The starting design is an 83-residue minibinder that lays two helices against a largely helical site on the DNA anti-recombination protein RmuC from Rhizorhapis.

Target sequence, possibly a single domain: MKRLIAKRERVVRARRVQHLLASVETARAQNEASALEDNARRVSSVRAELYITDQFTSGAQLASLRELAGRLEQAGRHLDGAIYDAHKRVEQRETELRLANRDKEIAERLKEKAARALAEQMEARLQSLPRHKRSALLGDV

Starting binder: MSEERMDKLFDRIKTLLRDIIDNMVKIMKDGAEEEIESAPDANPEAIEEFKKQIHKLFKDFKNETFKAVEQFISKFKKKFDKS

The two are predicted to dock like this:
């Protein structure tokens, strides 16, 4: 019984570590998606500024600014794909986190069950002892 | 538009492009390393060698792409100034 409880405690610690690692990976995936979204907002902001800037001067300078805006739009389209992929990764990590939490909870319940079984076994042993021996064990309470 | 404002805008675009490249390369590198580590029969020594090769490949790619961004912005700035 004591070896079973020690084994269950080792499993609980392992599942707690796995759950913590899944939490860290979920946060990392969320941060990656947020960084890409921030970059997409920055692209939109710079494109908007290029429109304000096109108040200036020559048709050749305007054509150049339109070319640059087109290149930034193209970068934005690549970012949109990367953002979609990053959100799929967040979804995957969130699923893994839910499973790791479930596994941790199962391990904790199994450890609690083993601890209750030991407590019941110890009570049964005390009740089967001769009265003077049982008194000696409990008298130090 | 002042020349200072345009120079500042080109610097912001350069920095933005470098940040985009850095984020995308990091995501691709981490994905490739994760795929190699999940191989069920892989010898640990072979995994470490492949990770070193992956790290070098993406580092070299990132550096070459940063160079291309520098050259693009410089070339575009010259084209704009000649207009």
């Amino acid at each position: 019984m004591k070896r079973l409880i020690a084994k269950r405690e080792r499993v609980v610690r392992a599942r707690r570590v796995q759950h913590l690692l899944a939490s860290v990976e979920t946060a990392r995936a969320q941060n990656e998606a947020s960084a890409l979204e921030d970059n997409a907002r920055r692209v939109s902001s710079v494109r908007a500024e290029l429109y304000i800037t096109d108040q200036f001067t020559s048709g050749a300078q305007l054509a150049s600014l339109r070319e640059l805006a087109g290149r930034l739009e193209q970068a934005g389209r690549h970012l949109d794909g990367a953002i979609y992929d990053a959100h799929k990764r967040v979804e995957q990590r969130e699923t893994e986190l839910r499973l790791a939490n479930r596994d941790k909870e199962i391990a904790e319940r199994l450890k609690e069950k083993a601890a209750r079984a030991l407590a019941e076994q110890m009570e049964a042993r005390l009740q089967s002892l001769p009265r003077h021996k049982r008194s000696a064990l409990l008298g130090d309470v | 538009m002042s020349e200072e404002r345009m120079d500042k805008l080109f610097d912001r675009i350069k920095t933005l492009l470098r940040d985009i490249i850095d984020n995308m390369v990091k995501i691709m590198k981490d994905g490739a390393e994760e795929e190699i580590e999940s191989a069920p029969d892989a010898n640990p020594e072979a995994i470490e060698e492949f990770k070193k090769q992956i790290h070098k490949l993406f580092k070299d790619f990132k550096n070459e792409t940063f160079k291309a961004v520098e050259q693009f912005i410089s070339k575009f700035k010259k084209k704009f100034d000649k207009s």

The binder's first helix sets Phe10, Ile13, Leu16 and Ile20 against a strip of the target that includes Val43, Val46, Leu68, Leu72 and Leu79. Its second helix brings Phe72, Phe76 and Phe80 to the target between Gln61 and Arg71. Salt bridges flank this core.

All structures and effects on binding here are computed, not measured. Each candidate carries swaps in the binder and is compared with the template, the best design up to that point.

## Candidate 1

The binder's Asp30 lies near the target's Glu32, which is also negative. Does D30N outperform the template in predicted binding?

Yes, it does. Asn30 only grazes the target's Arg28 and Glu32, so the gain probably comes from removing repulsion while keeping a polar side chain of similar size. This candidate becomes the template.

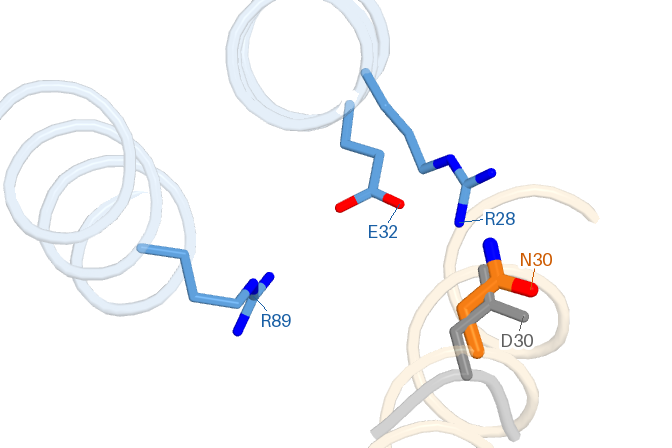
D30N near the target's Arg28, Glu32 and Arg89, with the old side chain gray, the new one orange and target residues blue. In every panel, a dashed line is a polar contact in that particular model; the text counts only contacts that most of the models share.

## Candidate 2

Leu16 rests on the target's Arg42 and Val43, while Asp19 and Lys79 form salt bridges with its Arg42 and Glu67. Does predicted binding drop with L16K/D19Y/K79G?

Yes, sharply, and the binder has no reliable placement. Putting lysine beside an arginine and removing charge partners could both hurt, but the effects cannot be separated.

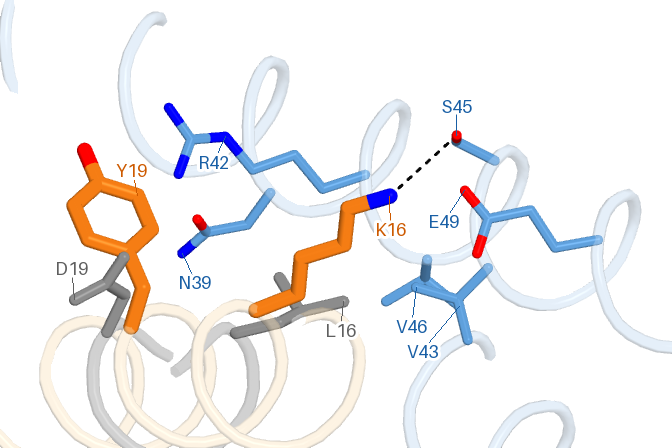
L16K and D19Y with the target's Arg42, Val43 and Val46.

## Candidate 3

Arg12 pairs with the target's Glu49. Phe76 lies on the target's Ser64 and Leu68, and Phe80 on its Gln61 and Leu65. What does R12M/F76H/F80L do to modelled binding?

It impairs it severely. Met12 cannot keep the salt bridge, His76 turns to hydrogen bonds with the target's Ser64 and Glu67, and Leu80 retains only Gln61. The new polar contacts apparently fail to repay the lost charge pairing and leucine coverage.

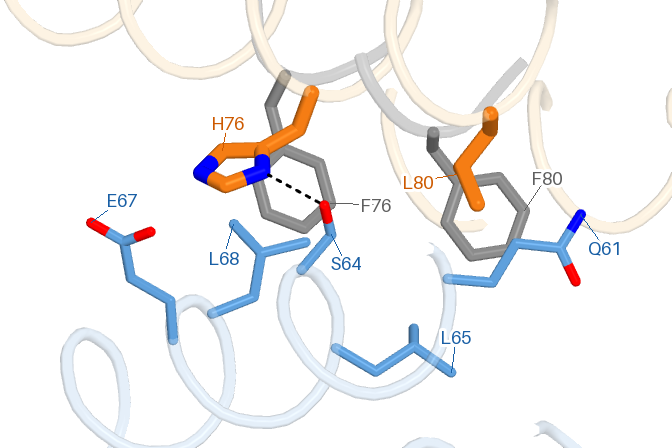
F76H and F80L with the target's Gln61, Ser64, Leu65, Glu67 and Leu68.

## Candidate 4

Met24 contacts the target's His78 and Leu79, Ile27 its Glu32 and Leu36, and Phe80 its Gln61 and Leu65. Is M24I/I27L/F80Y predicted to outperform the template?

Yes. Ile24 now meets the target's His78 and Ala82, and Leu27 lies across its Ala82 and Ala86. Tyr80 keeps the old contacts, including a backbone hydrogen bond with Gln61. The binder's Asn23 also gains the target's Leu36, and Phe10 gains Leu65.

Small alanines leave room for a nonpolar side chain to sit close to a helix, which may explain the gain, though this candidate alone cannot credit any one swap. It becomes the template, with D30N retained.

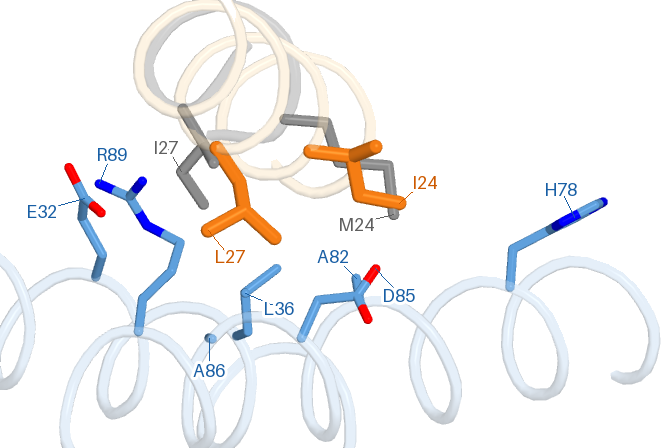
I27L and M24I with the target's Glu32, Leu36, His78, Ala82 and Ala86.

## Candidate 5

Asn23 leans on the target's Leu36, Glu34 pairs with its Arg89 and Arg93, and Lys79 with its Glu67. Judge N23T/E34D/K79M: does computed binding drop?

Yes, steeply. Thr23 adds a hydrogen bond to the target's Asn39, but Asp34 switches to Arg28, close to the negative Glu25, and Met79 loses the salt bridge. The binder's Ile24 and Leu27 both leave the target's Ala82, suggesting that this part of the helix sits differently.

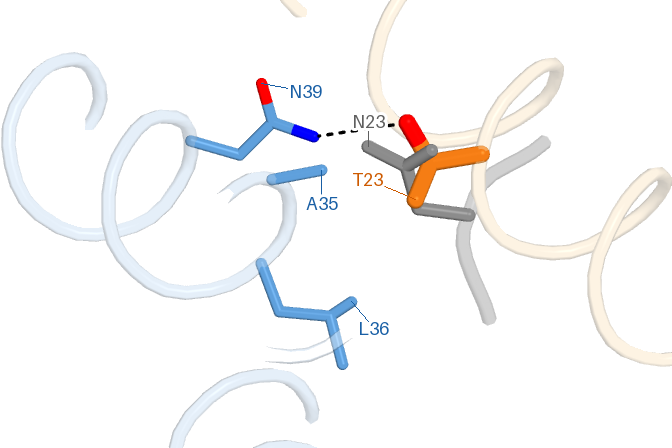
N23T with the target's Ala35, Leu36 and Asn39.

## Candidate 6

Ile13 nestles among the target's Val46, Leu68 and Leu72. Leu27 covers its Ala82 and Ala86, and Phe76 its Ser64, Leu65 and Leu68. How does I13Y/L27W/F76Y affect predicted binding?

It weakens it greatly, leaving no dependable model of the complex. Every swap adds bulk at a packed position, so crowding is plausible, though its source is unknown.

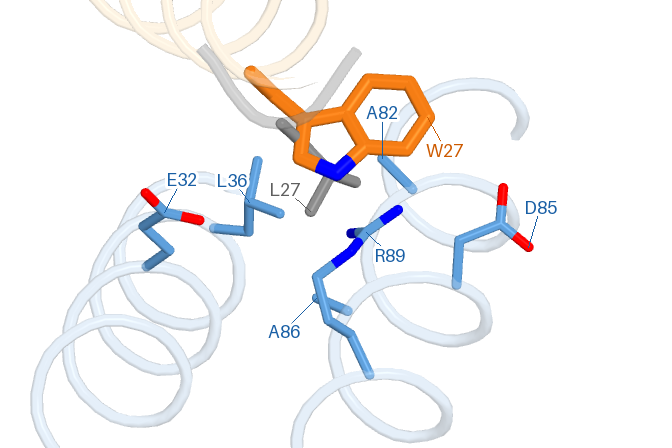
L27W with the target's Leu36, Ala82 and Ala86.

## Candidate 7

Ile20 touches the target's Asn39 and Leu79, Phe72 its Leu68 and Arg71, and the binder's Lys79 pairs with Glu67. Does I20T/F72Y/K79I outperform the template in the prediction?

No, it falls far short. Thr20 hydrogen-bonds to the target's Asn39 and still reaches Leu79, but Tyr72 gives up Leu68 and Ile79 cannot pair with Glu67. A more polar core and a missing salt bridge may share the cost.

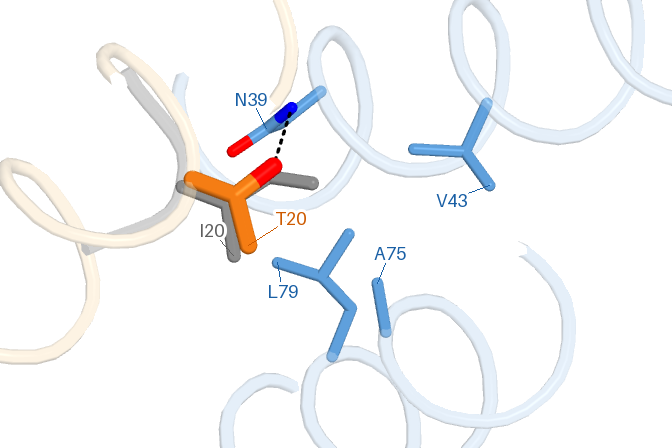
I20T with the target's Asn39, Val43, Ala75 and Leu79.

## Candidate 8

Phe10 covers the target's Leu65 and Leu68, Ile20 meets its Asn39 and Leu79, and Glu34 pairs with its Arg89 and Arg93. Is binding expected to drop with F10L/I20H/E34D?

Yes, heavily, and the binder's position becomes uncertain. Shrinking one core residue and making another polar could undermine the nonpolar face, but no contacts are available to confirm this.

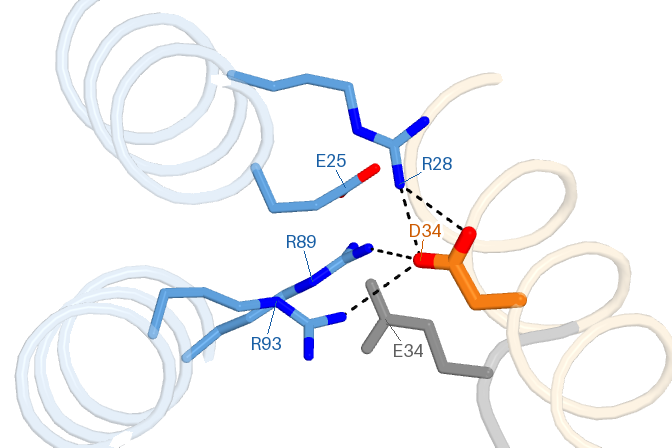
E34D with the target's Glu25, Arg28, Arg89 and Arg93.

## Candidate 9

Asp19 pairs with the target's Arg42, Asn23 touches its Leu36, and Glu34 reaches its Arg89 and Arg93. What does D19E/N23L/E34D do to computed binding?

It impairs it badly. Glu19 preserves its salt bridge and Leu23 contacts the target's Ala35 and Leu36, but Asp34 merely brushes Arg93. The binder's Ile24 and Leu27 again leave Ala82, so a local gain in packing may come at the neighbors' expense.

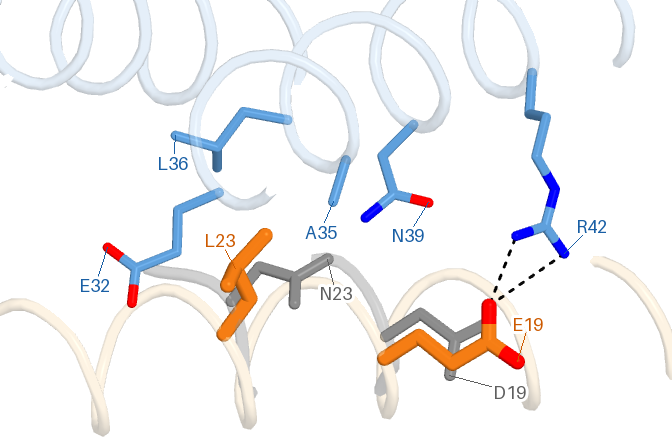
N23L and D19E with the target's Ala35, Leu36, Asn39 and Arg42.

## Candidate 10

Leu9 lies against the target's Glu49, Leu16 against its Arg42 and Val43, and Ile24 against its His78 and Ala82. Does L9F/L16Y/I24M outperform the template in modelled binding?

No, it does far worse and finds no convincing binding position. Methionine occupied position 24 in earlier templates, so the bulky new rings are the likelier suspects.

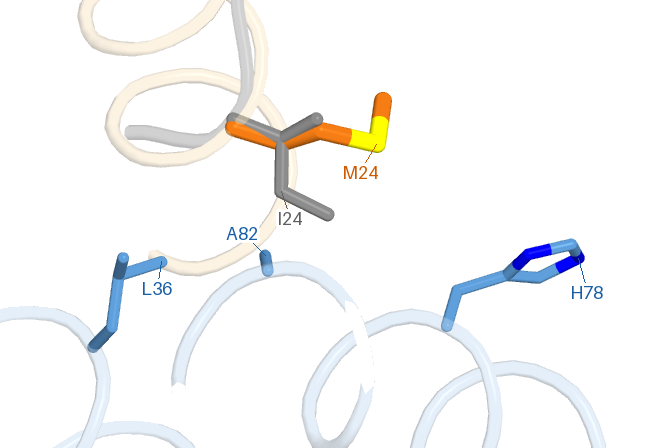
I24M, laid onto the earlier design's pose, with the target's Leu36, His78 and Ala82.

## Candidate 11

Ile24 contacts the target's His78 and Ala82, Leu27 its Ala82 and Ala86, and the terminal Ser83 its Ala60 and Gln61. Judge I24D/L27I/S83A: does predicted binding drop?

Yes, it drops. Ala83 keeps the same partners. Asp24 hydrogen-bonds to the target's His78, while Ile27 shifts to Glu32 and Leu36. Neither now covers the target's Ala82, a likely reason for the loss.

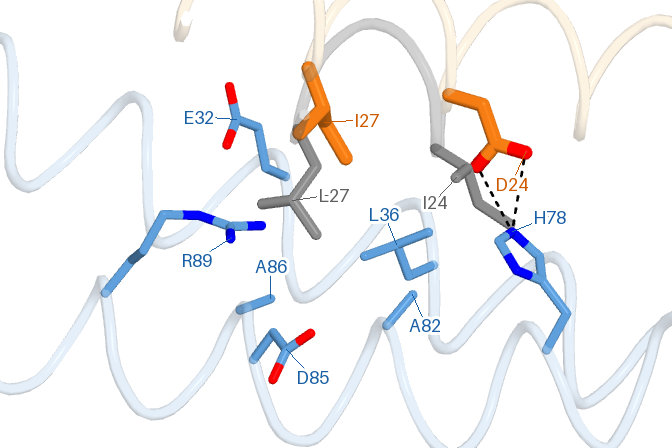
L27I and I24D with the target's Glu32, Leu36, His78, Ala82 and Ala86.

## Candidate 12

Phe76 spans the target's Ser64, Leu65 and Leu68. What does F76L do to predicted binding?

It leaves it about the same, and the template stays. Leu76 keeps the target's Ser64 and Leu68 and exchanges Leu65 for Glu67. A nonpolar side chain seems sufficient here, even without a ring. The binder's Phe10 also loses Leu65, so that contact appears dispensable.

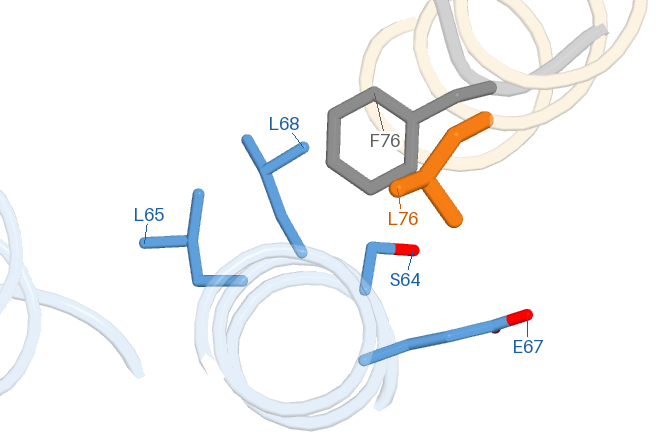
F76L with the target's Ser64, Leu65, Glu67 and Leu68.

## Candidate 13

Glu34 forms salt bridges with the target's Arg89 and Arg93. Is E34D alone predicted to outperform the template?

No, they perform alike, and Glu34 is kept. The shorter Asp34 still reaches both arginines, although it is near the target's Glu25. The large losses in candidates 5, 8 and 9 therefore probably depend on their other swaps.

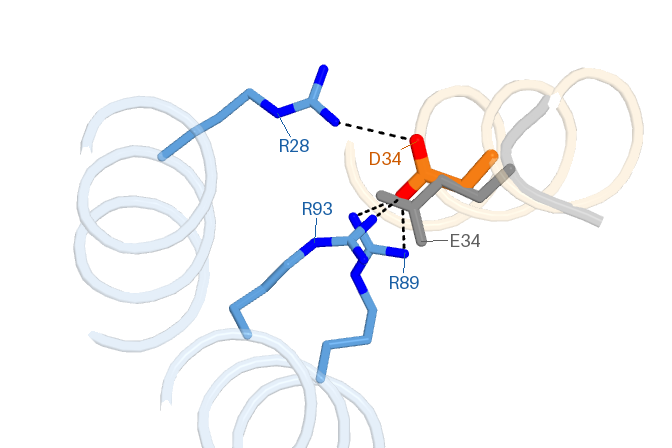
E34D with the target's Arg28, Arg89 and Arg93.

## Candidate 14

Asn23 rests on the target's Leu36, Ile24 on its His78 and Ala82, and Phe72 on its Leu68 and Arg71. Does modelled binding drop with N23S/I24E/F72Y?

Yes, it falls. Ser23, Glu24 and Tyr72 hydrogen-bond to the target's Asn39, His78 and Arg71 respectively, but give up Leu36, Ala82 and Leu68. Polar groups can already bond to water, so such bonds may be a poor exchange for nonpolar packing.

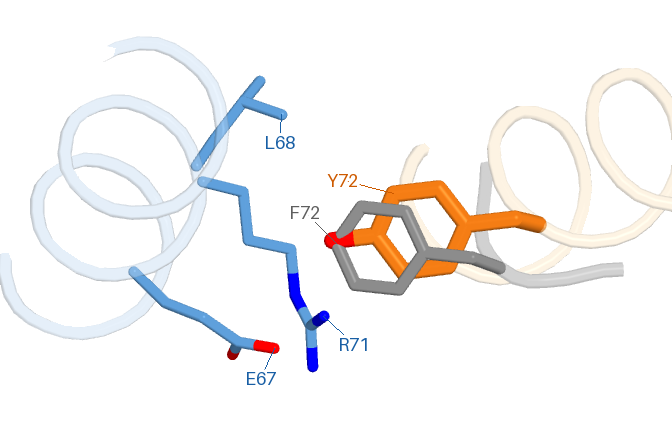
F72Y with the target's Glu67, Leu68 and Arg71.

## Candidate 15

Ile54, in the binder's second helix, makes no lasting contact with the target. How does I54N affect computed binding?

It leaves it essentially unchanged, so the template stands. Asn54 also stays clear of the target, which probably explains the indifference. This says little about the binder's own stability.

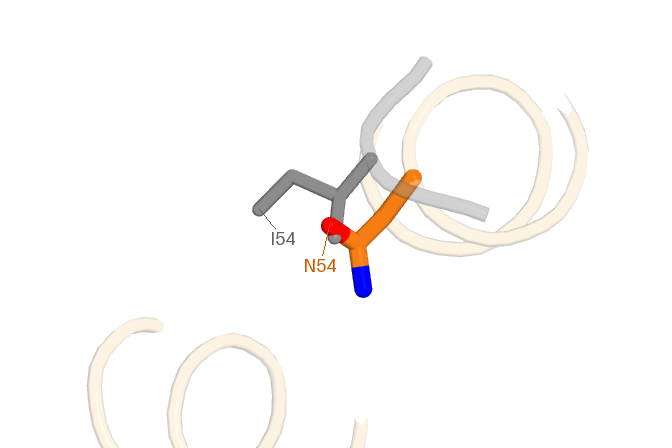
I54N, with no target residue close enough to be drawn.

## Candidate 16

Leu27 lies across the target's Ala82 and Ala86. Does L27I alone outperform the template in predicted binding?

No, it underperforms. Ile27 returns to the target's Glu32 and Leu36, while the binder's Ile24 loses Ala82 and Asn23 loses Leu36. Isoleucine is the same size as leucine but branches nearer the backbone, so shape appears to matter. This reversal supports a real contribution from I27L in candidate 4.

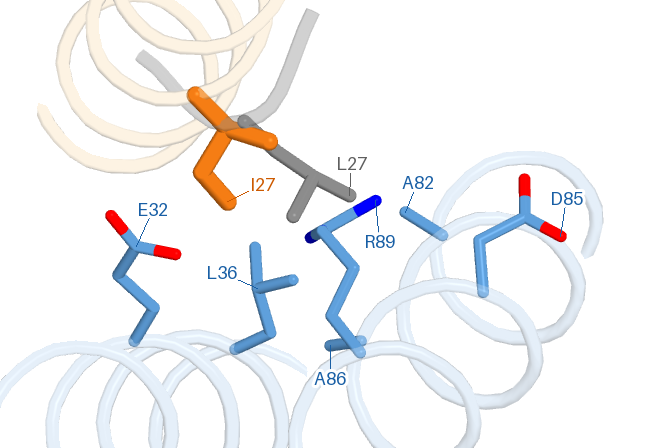
L27I with the target's Glu32, Leu36, Ala82 and Ala86.

## Candidate 17

Met6 touches the target's Thr53, Glu34 pairs with its Arg89 and Arg93, and Phe72 covers its Leu68 and Arg71. Judge M6A/E34K/F72N: is binding expected to drop?

Yes, it declines. Ala6 and Asn72 make no sustained contact, and Lys34 brings a positive charge against the target's Arg93. Lost packing and repulsion could both contribute.

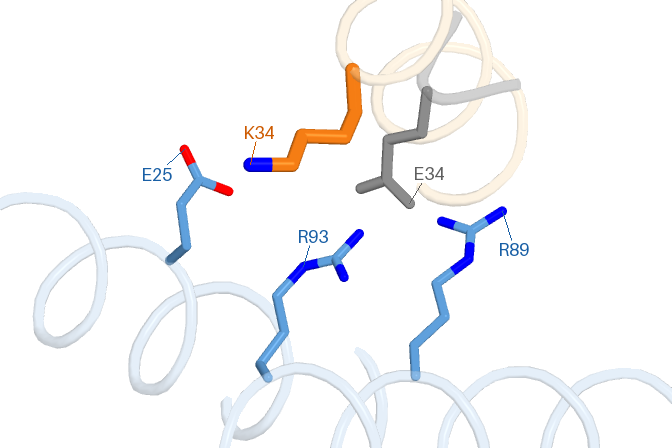
E34K with the target's Glu25, Arg89 and Arg93.

## Candidate 18

Asn23 meets the target's Leu36, Glu34 its Arg89 and Arg93, and Ser83 its Ala60 and Gln61. What does N23H/E34Q/S83T do to modelled binding?

It impairs it. His23 leaves the target's Leu36 for Ala35 and a hydrogen bond to Asn39, and Thr83 keeps only Gln61. Neutral Gln34 offers Arg93 a hydrogen bond in place of charge pairing, probably a weaker attraction, though the swaps share the result.

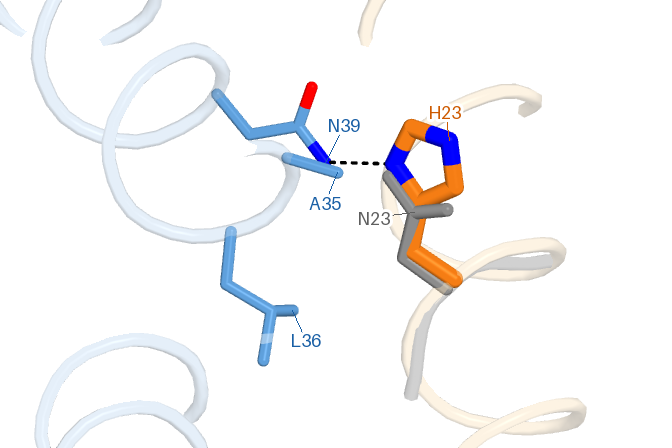
N23H with the target's Ala35, Leu36 and Asn39.

## Candidate 19

Asn23 sits against the target's Leu36. Is N23T alone predicted to outperform the template?

No, it underperforms by a wide margin. Thr23 still touches Leu36, but the binder's Ile24 and Leu27 leave the target's Ala82, and Leu27 moves to Glu32 and Leu36. Asparagine may let the neighboring side chains seat well in a way that threonine, leucine, serine and histidine do not. This swap could by itself explain the loss in candidate 5.

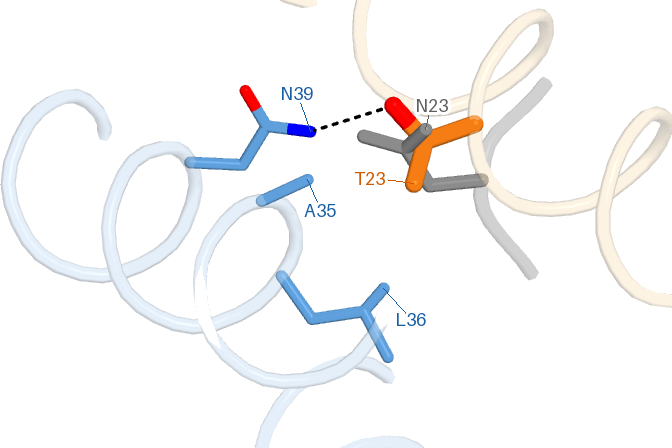
N23T on its own, with the target's Ala35, Leu36 and Asn39.

## What the predictions favor

The best design is candidate 4, carrying M24I/I27L/D30N/F80Y. Its interface is confidently modelled, and its predicted binding is far better than the starting design's.

Final binder: MSEERMDKLFDRIKTLLRDIIDNIVKLMKNGAEEEIESAPDANPEAIEEFKKQIHKLFKDFKNETFKAVEQFISKFKKKYDKS

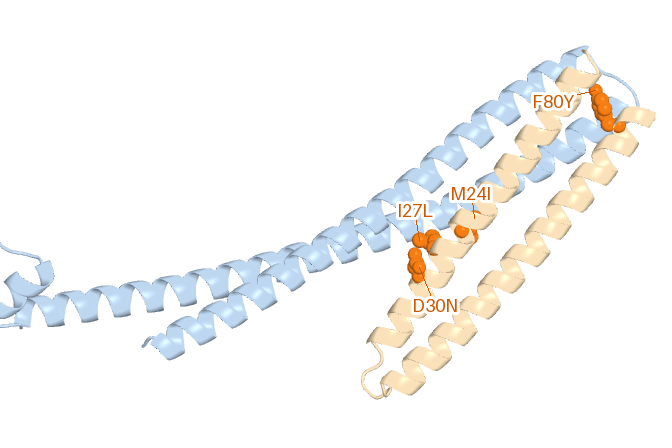
The final complex, with the target pale blue, the binder pale orange and side chains that differ from the start as orange spheres.

The predictions favor a nonpolar core of binder Phe10, Ile13, Leu16 and Ile20 along the target's valines and leucines, extended by Ile24 and Leu27 over its Ala82 and Ala86. Single swaps give the firmest guidance: leucine beats isoleucine at binder position 27, and asparagine far exceeds threonine at 23. At 30, neutral asparagine beats aspartate, and in the final model it hydrogen-bonds to the target's Glu32.

On the binder's second helix, the favored design has Phe72 over the target's Leu68 and Arg71 and Tyr80 over its Gln61 and Leu65, while either phenylalanine or leucine serves at 76. Around the edge, binder Arg12 and Lys79 face the target's Glu49 and Glu67, Asp19 faces Arg42, and either acid at 34 faces Arg89 and Arg93.

The computed results argue against like charges at the edge, lost salt bridges, extra bulk or polarity in the core, and hydrogen bonds gained at the cost of packing. Much of that evidence comes from combined swaps, so it applies more securely to the overall pattern than to any single position.